# Nanobody substitutions against a DUF1905 protein

The target was a DUF1905 domain-containing protein from Novosphingobium. Its site consisted of strands rich in aromatic side chains, bordered by loops carrying several charges.

Target sequence: MSEREEVTFTGKVWIWQARSGEKPMRWFFVSITGAPAAELKLASLGLTAGFGSLAVRATIGTTTWRTSIFPQRETGGWLLPLKAQVRKREKIEEGSQINVSLEI

Starting nanobody: EVQLVESGGGLVQPGRSLTLSCAASGSLDDDYVVGWYRQAPGKQRELVAAILPGIINYADSVKGRFTISRDNAKNSIYLQMNSLRPEDTALYYCARALIFDDGNIYWGQGTQVTVSS

Predicted complex (target, then binder):
Amino acid sequence: MSEREEVTFTGKVWIWQARSGEKPMRWFFVSITGAPAAELKLASLGLTAGFGSLAVRATIGTTTWRTSIFPQRETGGWLLPLKAQVRKREKIEEGSQINVSLEI
Amino acid sequence: EVQLVESGGGLVQPGRSLTLSCAASGSLDDDYVVGWYRQAPGKQRELVAAILPGIINYADSVKGRFTISRDNAKNSIYLQMNSLRPEDTALYYCARALIFDDGNIYWGQGTQVTVSS
Repeated sequence: MSEREEVTFTGKVWIWQARSGEKPMRWFFVSITGAPAAELKLASLGLTAGFGSLAVRATIGTTTWRTSIFPQRETGGWLLPLKAQVRKREKIEEGSQINVSLEI
Repeated sequence: EVQLVESGGGLVQPGRSLTLSCAASGSLDDDYVVGWYRQAPGKQRELVAAILPGIINYADSVKGRFTISRDNAKNSIYLQMNSLRPEDTALYYCARALIFDDGNIYWGQGTQVTVSS
């Protein structure tokens, strides 16, 4: 009998920006903290890939995609990067409050 | 294919410093998580330090002593190792993976660091 672990949370989208090469690059993230982060830490035992990441299926609105979440070891939290295709489909901008479901 | 070439390893006394360098033959733009792993004889490879956009993670055993950096213009990754200890002795690997991929990691050949009296 197979069981999937699912974690849901809400978060506000923020931007990290750095200059790299000829063009500035932006990453959109949502931080995962509190109880959802603790659930993910527990669920990640024995499943993390290189760099400590955890492979997940993420759902926002009607869009589901495969991605990784990355540990923020200083806080015990996680970061979910939001690729451009997802942001376009779900009309996500900096400051957007989103509901996210992650399956492990 | 991207190749990663490490350099800067050697034999040093405890308390000394080394700087490791990793040159990439392909692009190391901001879509990559990059970092350093190490493997001591008879042990599993372990993460030492990683850089991704917005965050730098260190293994607890090296925090405060090691500093990771990247220079995207030179397609290079560096590891400054200060206050070296005998337990830091290992083969050090440069590594990269795409941030949105399932964690397929590409490795360099490794550079040996030996810390002994």

All structures and binding outcomes here were predicted from modelled interfaces, not measured. Numbering runs sequentially along each chain, without an antibody scheme. Each mutant was compared with its parent, the best design up to that point, and all substitutions were in the nanobody.

## 1. Y58V

Y58, in CDR2, hydrogen-bonded through its backbone to target R73. With valine there, predicted affinity was essentially unchanged, and the parent stayed. V58 only grazed R73, suggesting that the tyrosine contributed little.

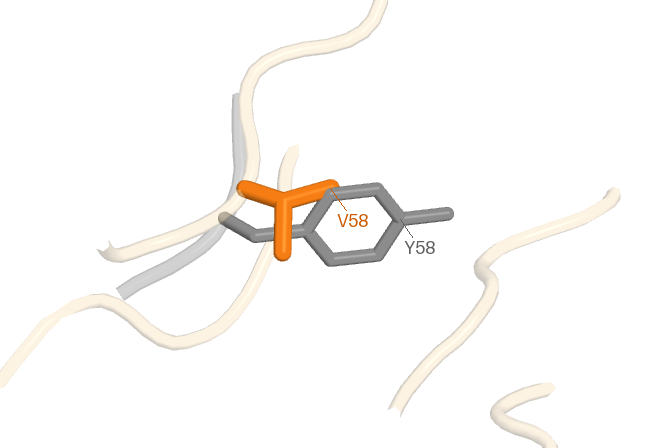
Y58V, with the old side chain gray and the new orange; target residues, blue in other close-ups, are too distant to appear. Only one of the repeated predictions is pictured each time, with dashes for its possible hydrogen bonds; the discussion ignores those that don't recur across predictions.

## 2. D30F, N57Y, A97I

D30 (CDR1) lay against target M25, N57 (CDR2) hydrogen-bonded to the target backbone at P71 and R73, and A97 (CDR3) brushed target F51. The combination was computed to be unfavorable and was dropped. No reliable pose emerged, leaving the cause unclear.

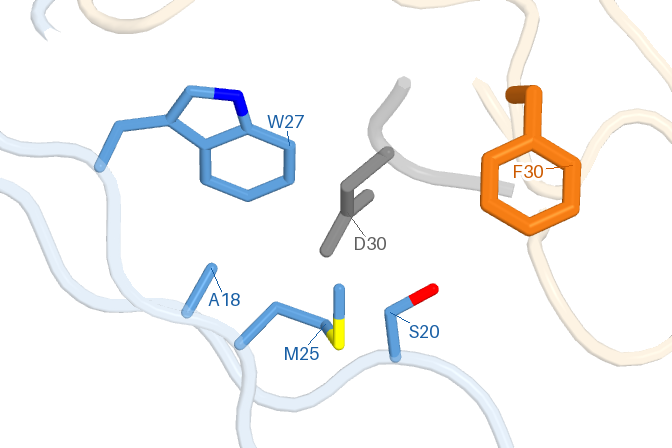
D30F, overlaid on the parent's pose, near target S20, M25 and W27.

## 3. D30M, V33W, F100Q

In CDR1, D30 touched target M25, and V33 target F51 and F70. In CDR3, F100 met target W27, P81 and K83. Predicted affinity was far lower, so the parent remained. The mutant could not be placed with confidence; crowding by tryptophan or loss of the F100 ring may have contributed.

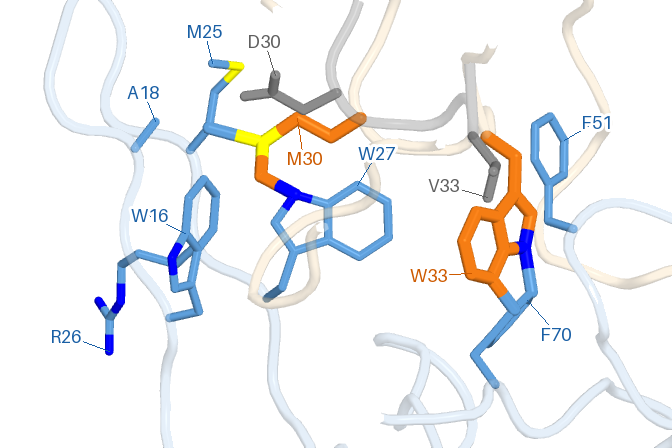
D30M and V33W with target M25, W27, F51 and F70.

## 4. D30R, V33I, I99L

D30 contacted target M25, V33 target F51 and F70, and I99 (CDR3) target W27 and F70. The modelled interaction got much stronger, and this mutant became the parent. I33 kept both partners, L99 added target P81, and R30 made no lasting contact. Better nonpolar packing was plausible, but no single substitution could be credited.

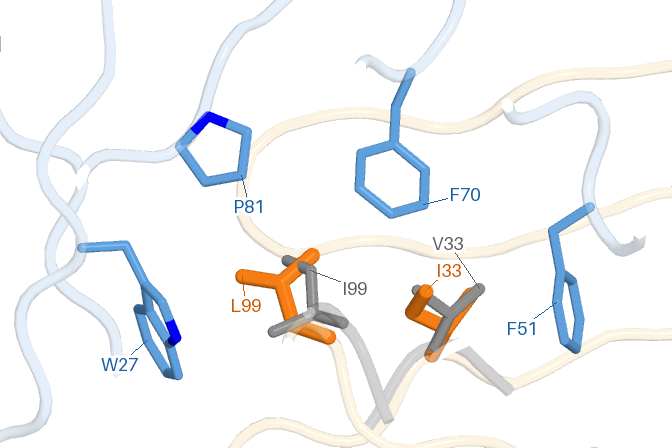
I99L and V33I among target W27, F51, F70 and P81.

## 5. N57Q, L99N, D102S

N57 bonded to the target backbone at P71 and R73, while L99 rested on target W27, F70 and P81. D102 (CDR3) hydrogen-bonded to target S53 and S68 and touched F70. Predicted affinity fell sharply, and the mutant was discarded. In a shifted pose, Q57 kept only the P71 bond, N99 disengaged and S102 skimmed S68. A polar amide at 99 probably suited the aromatic patch poorly, though all three positions lost contacts.

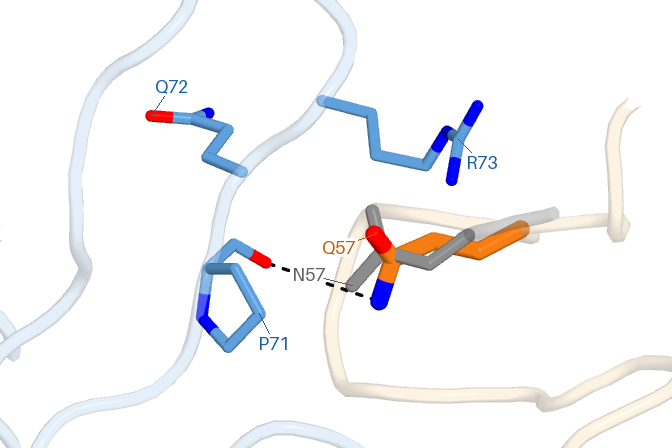
N57Q beside target P71, Q72 and R73.

## 6. G54R

G54, in CDR2, scarcely reached target W16. Arginine was computed to be highly unfavorable and was not kept. R54 lay on target W14 and W16, and binder R30 gained target M25, so the contacts did not explain the result. Perhaps the loop needed glycine's backbone freedom.

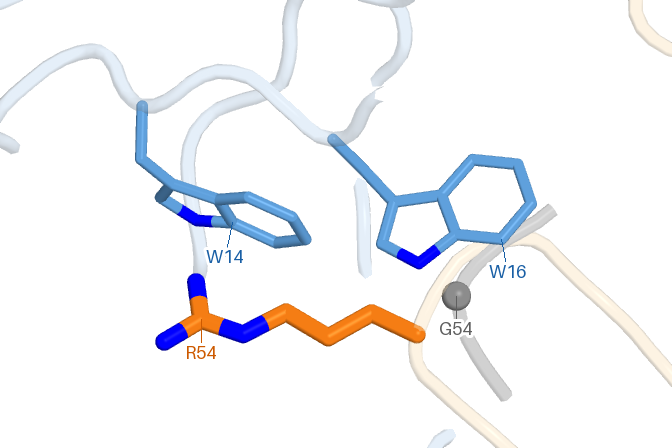
G54R beside target W14 and W16.

## 7. I33F, L52I, G54R

I33 sat against target F51 and F70, L52 (CDR2) shared F70, and G54 grazed target W16. The modelled interaction got much weaker, leaving the parent in place. The pose was uncertain. Given its effect alone, G54R may have been enough to cause the decline.

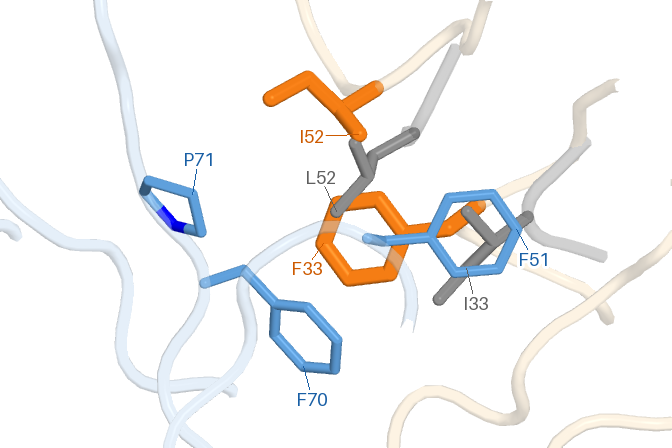
I33F and L52I with target F51, F70 and P71.

## 8. P53Y

P53, in CDR2, nestled against target W16, W27 and F29. Predicted affinity was lower with tyrosine, so proline stayed. Y53 kept W16 and F29 but lost W27, and binder F100 lost target L82. The compact proline ring likely fitted this aromatic cluster better.

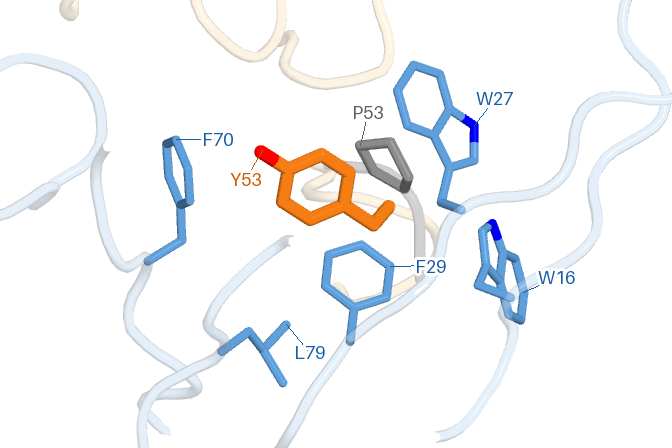
P53Y among target W16, W27 and F29.

## 9. D102P

D102 formed hydrogen bonds with target S53 and S68 and leaned on F70. Proline was computed to be favorable and was carried forward. P102 packed against the same residues without those bonds, although binder F100 lost target L82. Proline may have stiffened CDR3 or avoided the cost of partly burying a charge.

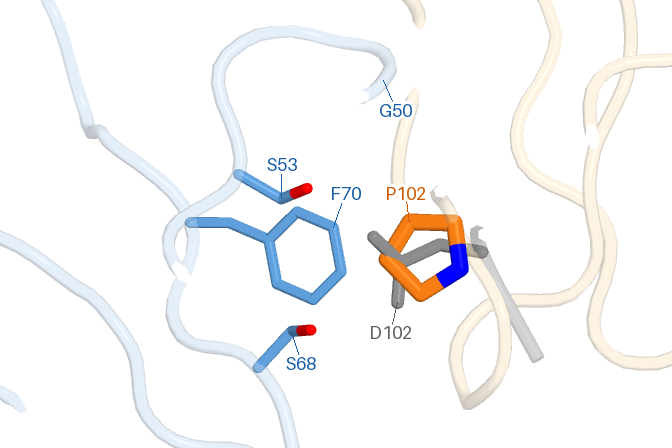
D102P with target S53, S68 and F70.

## 10. L99I

L99 covered target W27, F70 and P81. Returning to isoleucine left predicted affinity about level, and the parent was retained. I99 kept those partners and added target F29. The two isomers appeared interchangeable here.

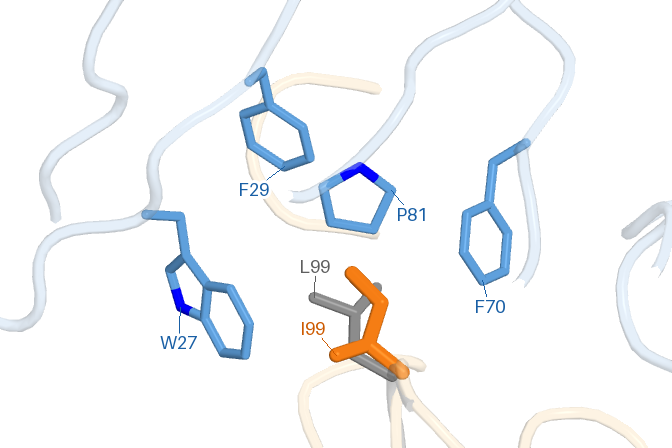
L99I among target W27, F29, F70 and P81.

## 11. D31I, I55V, I105N

D31 (CDR1) brushed target W27, I55 (CDR2) contacted target L79, and I105 (CDR3) lay over target G50 and F51. This mutant was computed to be strongly unfavorable and was set aside. The pose moved: I31 met target F70 and P71, V55 met target W27 and P81, and N105 had no stable partner. Losing nonpolar cover over F51 may have helped unseat the nanobody.

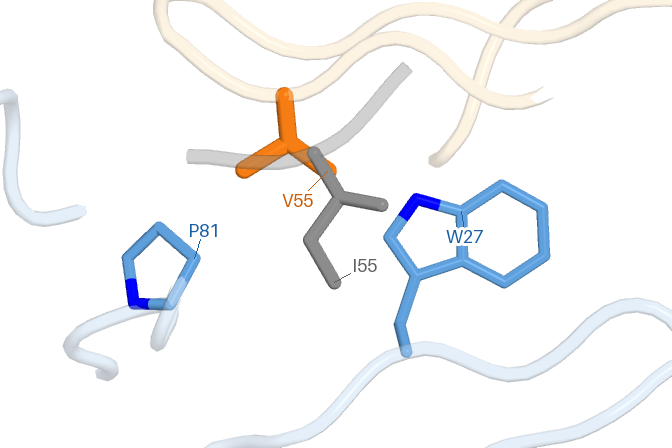
I55V near target W27 and P81, with the parent overlaid on the new pose.

## 12. D29W, L52M, I105R

D29 (CDR1) hydrogen-bonded to target S20, L52 touched target F70, and I105 target G50 and F51. The modelled interaction got weaker, so the parent stood. W29 lost contact, M52 added target F29, and R105 kept both partners. The missing hydrogen bond or the charge beside F51 could have been responsible.

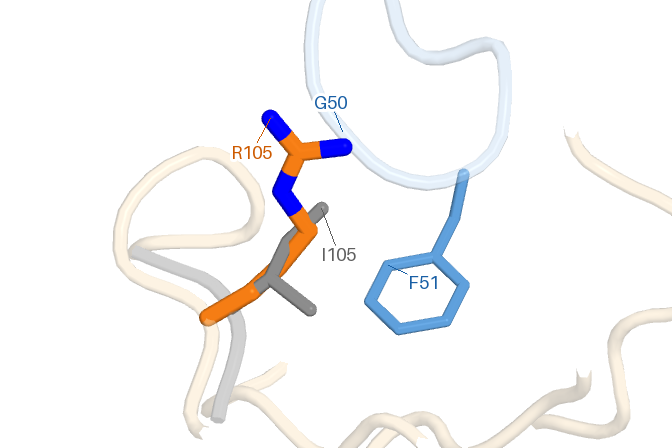
I105R beside target G50 and F51.

## 13. D31R, I33V, L99I

D31 lightly touched target W27, I33 met target F51 and F70, and L99 target W27, F70 and P81. Predicted affinity was higher, making this mutant the parent. R31 lay on target M25, though near the like charge of target K23. V33 kept its partners, while I99 lacked P81. Binder R30 now engaged the target, packing against W16, forming a salt bridge with E22 and making a backbone hydrogen bond to W27. This closer fit of CDR1 may have explained the gain, but D31R was never tested alone.

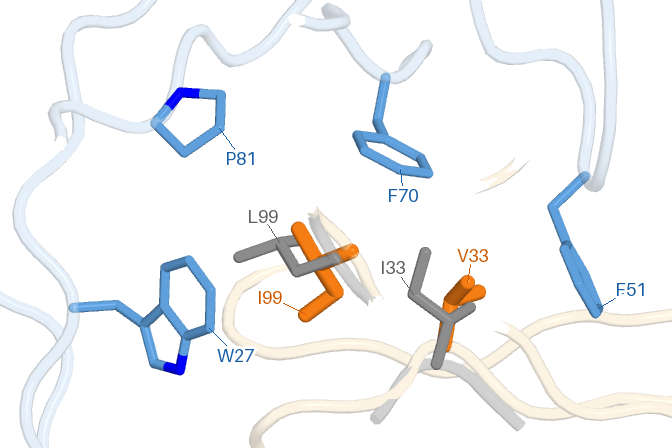
L99I and I33V among target W27, F51, F70 and P81.

## 14. D29S, F100D, I105V

D29 formed a salt bridge with target K23, F100 rested on target W27, P81 and K83, and I105 on target G50 and F51. Predicted affinity dropped steeply, and nothing was kept. S29 merely grazed target E22, D100 disengaged, and V105 held only F51. Binder R30 also lost its new contacts, so the damage was probably shared between CDR1 and CDR3.

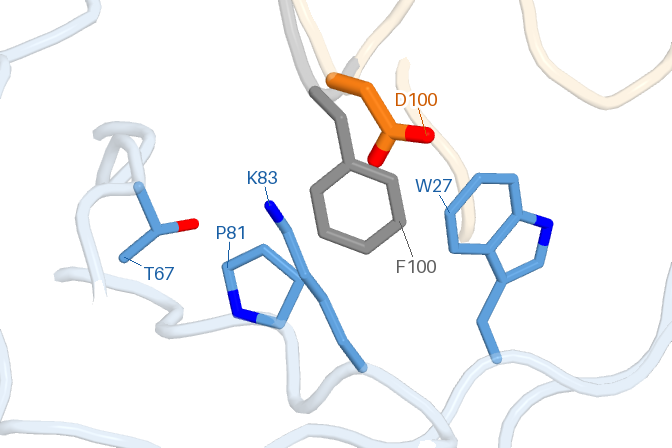
F100D with target W27, T67, P81 and K83.

## 15. R31W, I99Y, G103S

R31 contacted target M25 near K23, I99 met target W27 and F70, and G103 (CDR3) skimmed target A49 and G50. The modelled interaction became far weaker, and the parent stayed. W31 and S103 found no stable partners, Y99 kept only W27, and binder R30 lost its hold on target W16, E22 and W27. The bulky rings may have disturbed both loops.

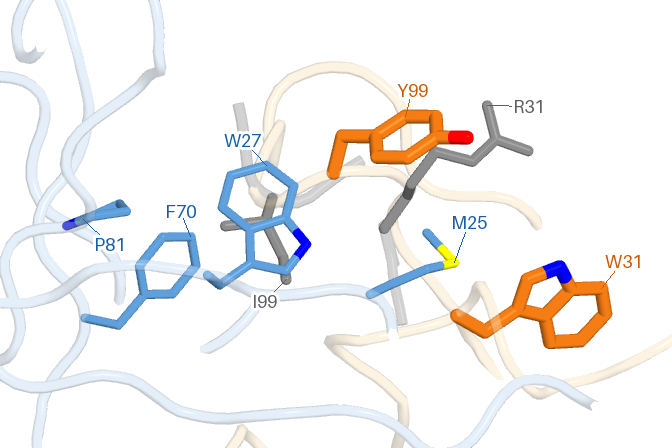
I99Y and R31W with target M25, W27, F70 and P81.

## 16. R30D, V33I, F100D

R30 engaged target W16, E22, M25 and W27; V33 touched target F51 and F70; F100 met target W27, P81 and K83. The set was computed to be unfavorable and was not adopted. D30 lost only the E22 salt bridge, I33 kept its partners, and D100 made no lasting contact. Binder N72 also lost E22, and I105 lost F51. Aspartate seemed ill suited both near acidic E22 and against nonpolar W27 and P81.

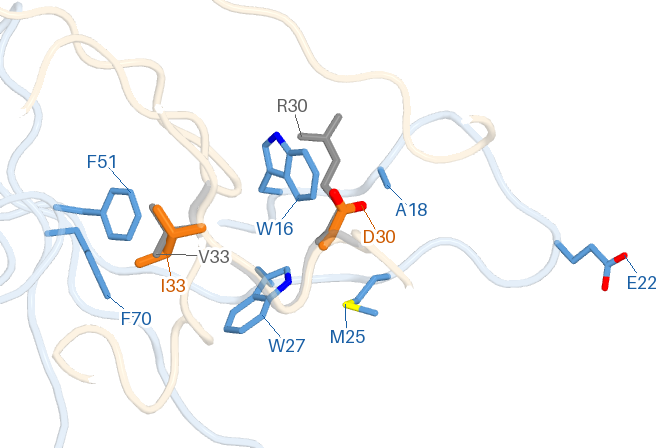
R30D and V33I with target W16, E22, M25, W27, F51 and F70.

## What the predictions favored

Mutant 13 was the best overall, with far higher predicted affinity than the start. It differed from the start by D30R, D31R and D102P.

Final nanobody: EVQLVESGGGLVQPGRSLTLSCAASGSLDRRYVVGWYRQAPGKQRELVAAILPGIINYADSVKGRFTISRDNAKNSIYLQMNSLRPEDTALYYCARALIFDPGNIYWGQGTQVTVSS

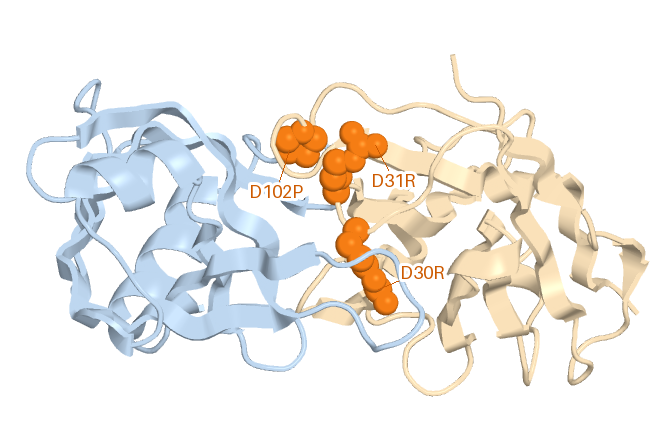
The final complex, with the target pale blue, the nanobody pale orange and side chains that differ from the start as orange spheres.

The predictions favored nonpolar cover for the target's aromatic rings. Binder V33, I105 and framework Y37 and L47 surrounded target F51, while binder L52, I99 and P102 met target F70. Binder P53 and aromatic F100 lay against target W27. Favored designs carried valine or isoleucine at 33 and isoleucine or leucine at 99. Single substitutions supported proline at 53 and 102 and glycine at 54, whereas 58 tolerated valine.

Around this core, the best model placed polar partners: binder N57 bonded to the target backbone, and binder D29, R30 and K63 paired with target K23, E22 and E74, respectively. Binder R31 rested on target M25.

The predictions disfavored tyrosine at 53 and arginine at 54. They also disfavored mutants with aromatic rings at 33 or 99, or polar side chains at 99, 100 or 105, although those substitutions were only tested in combination.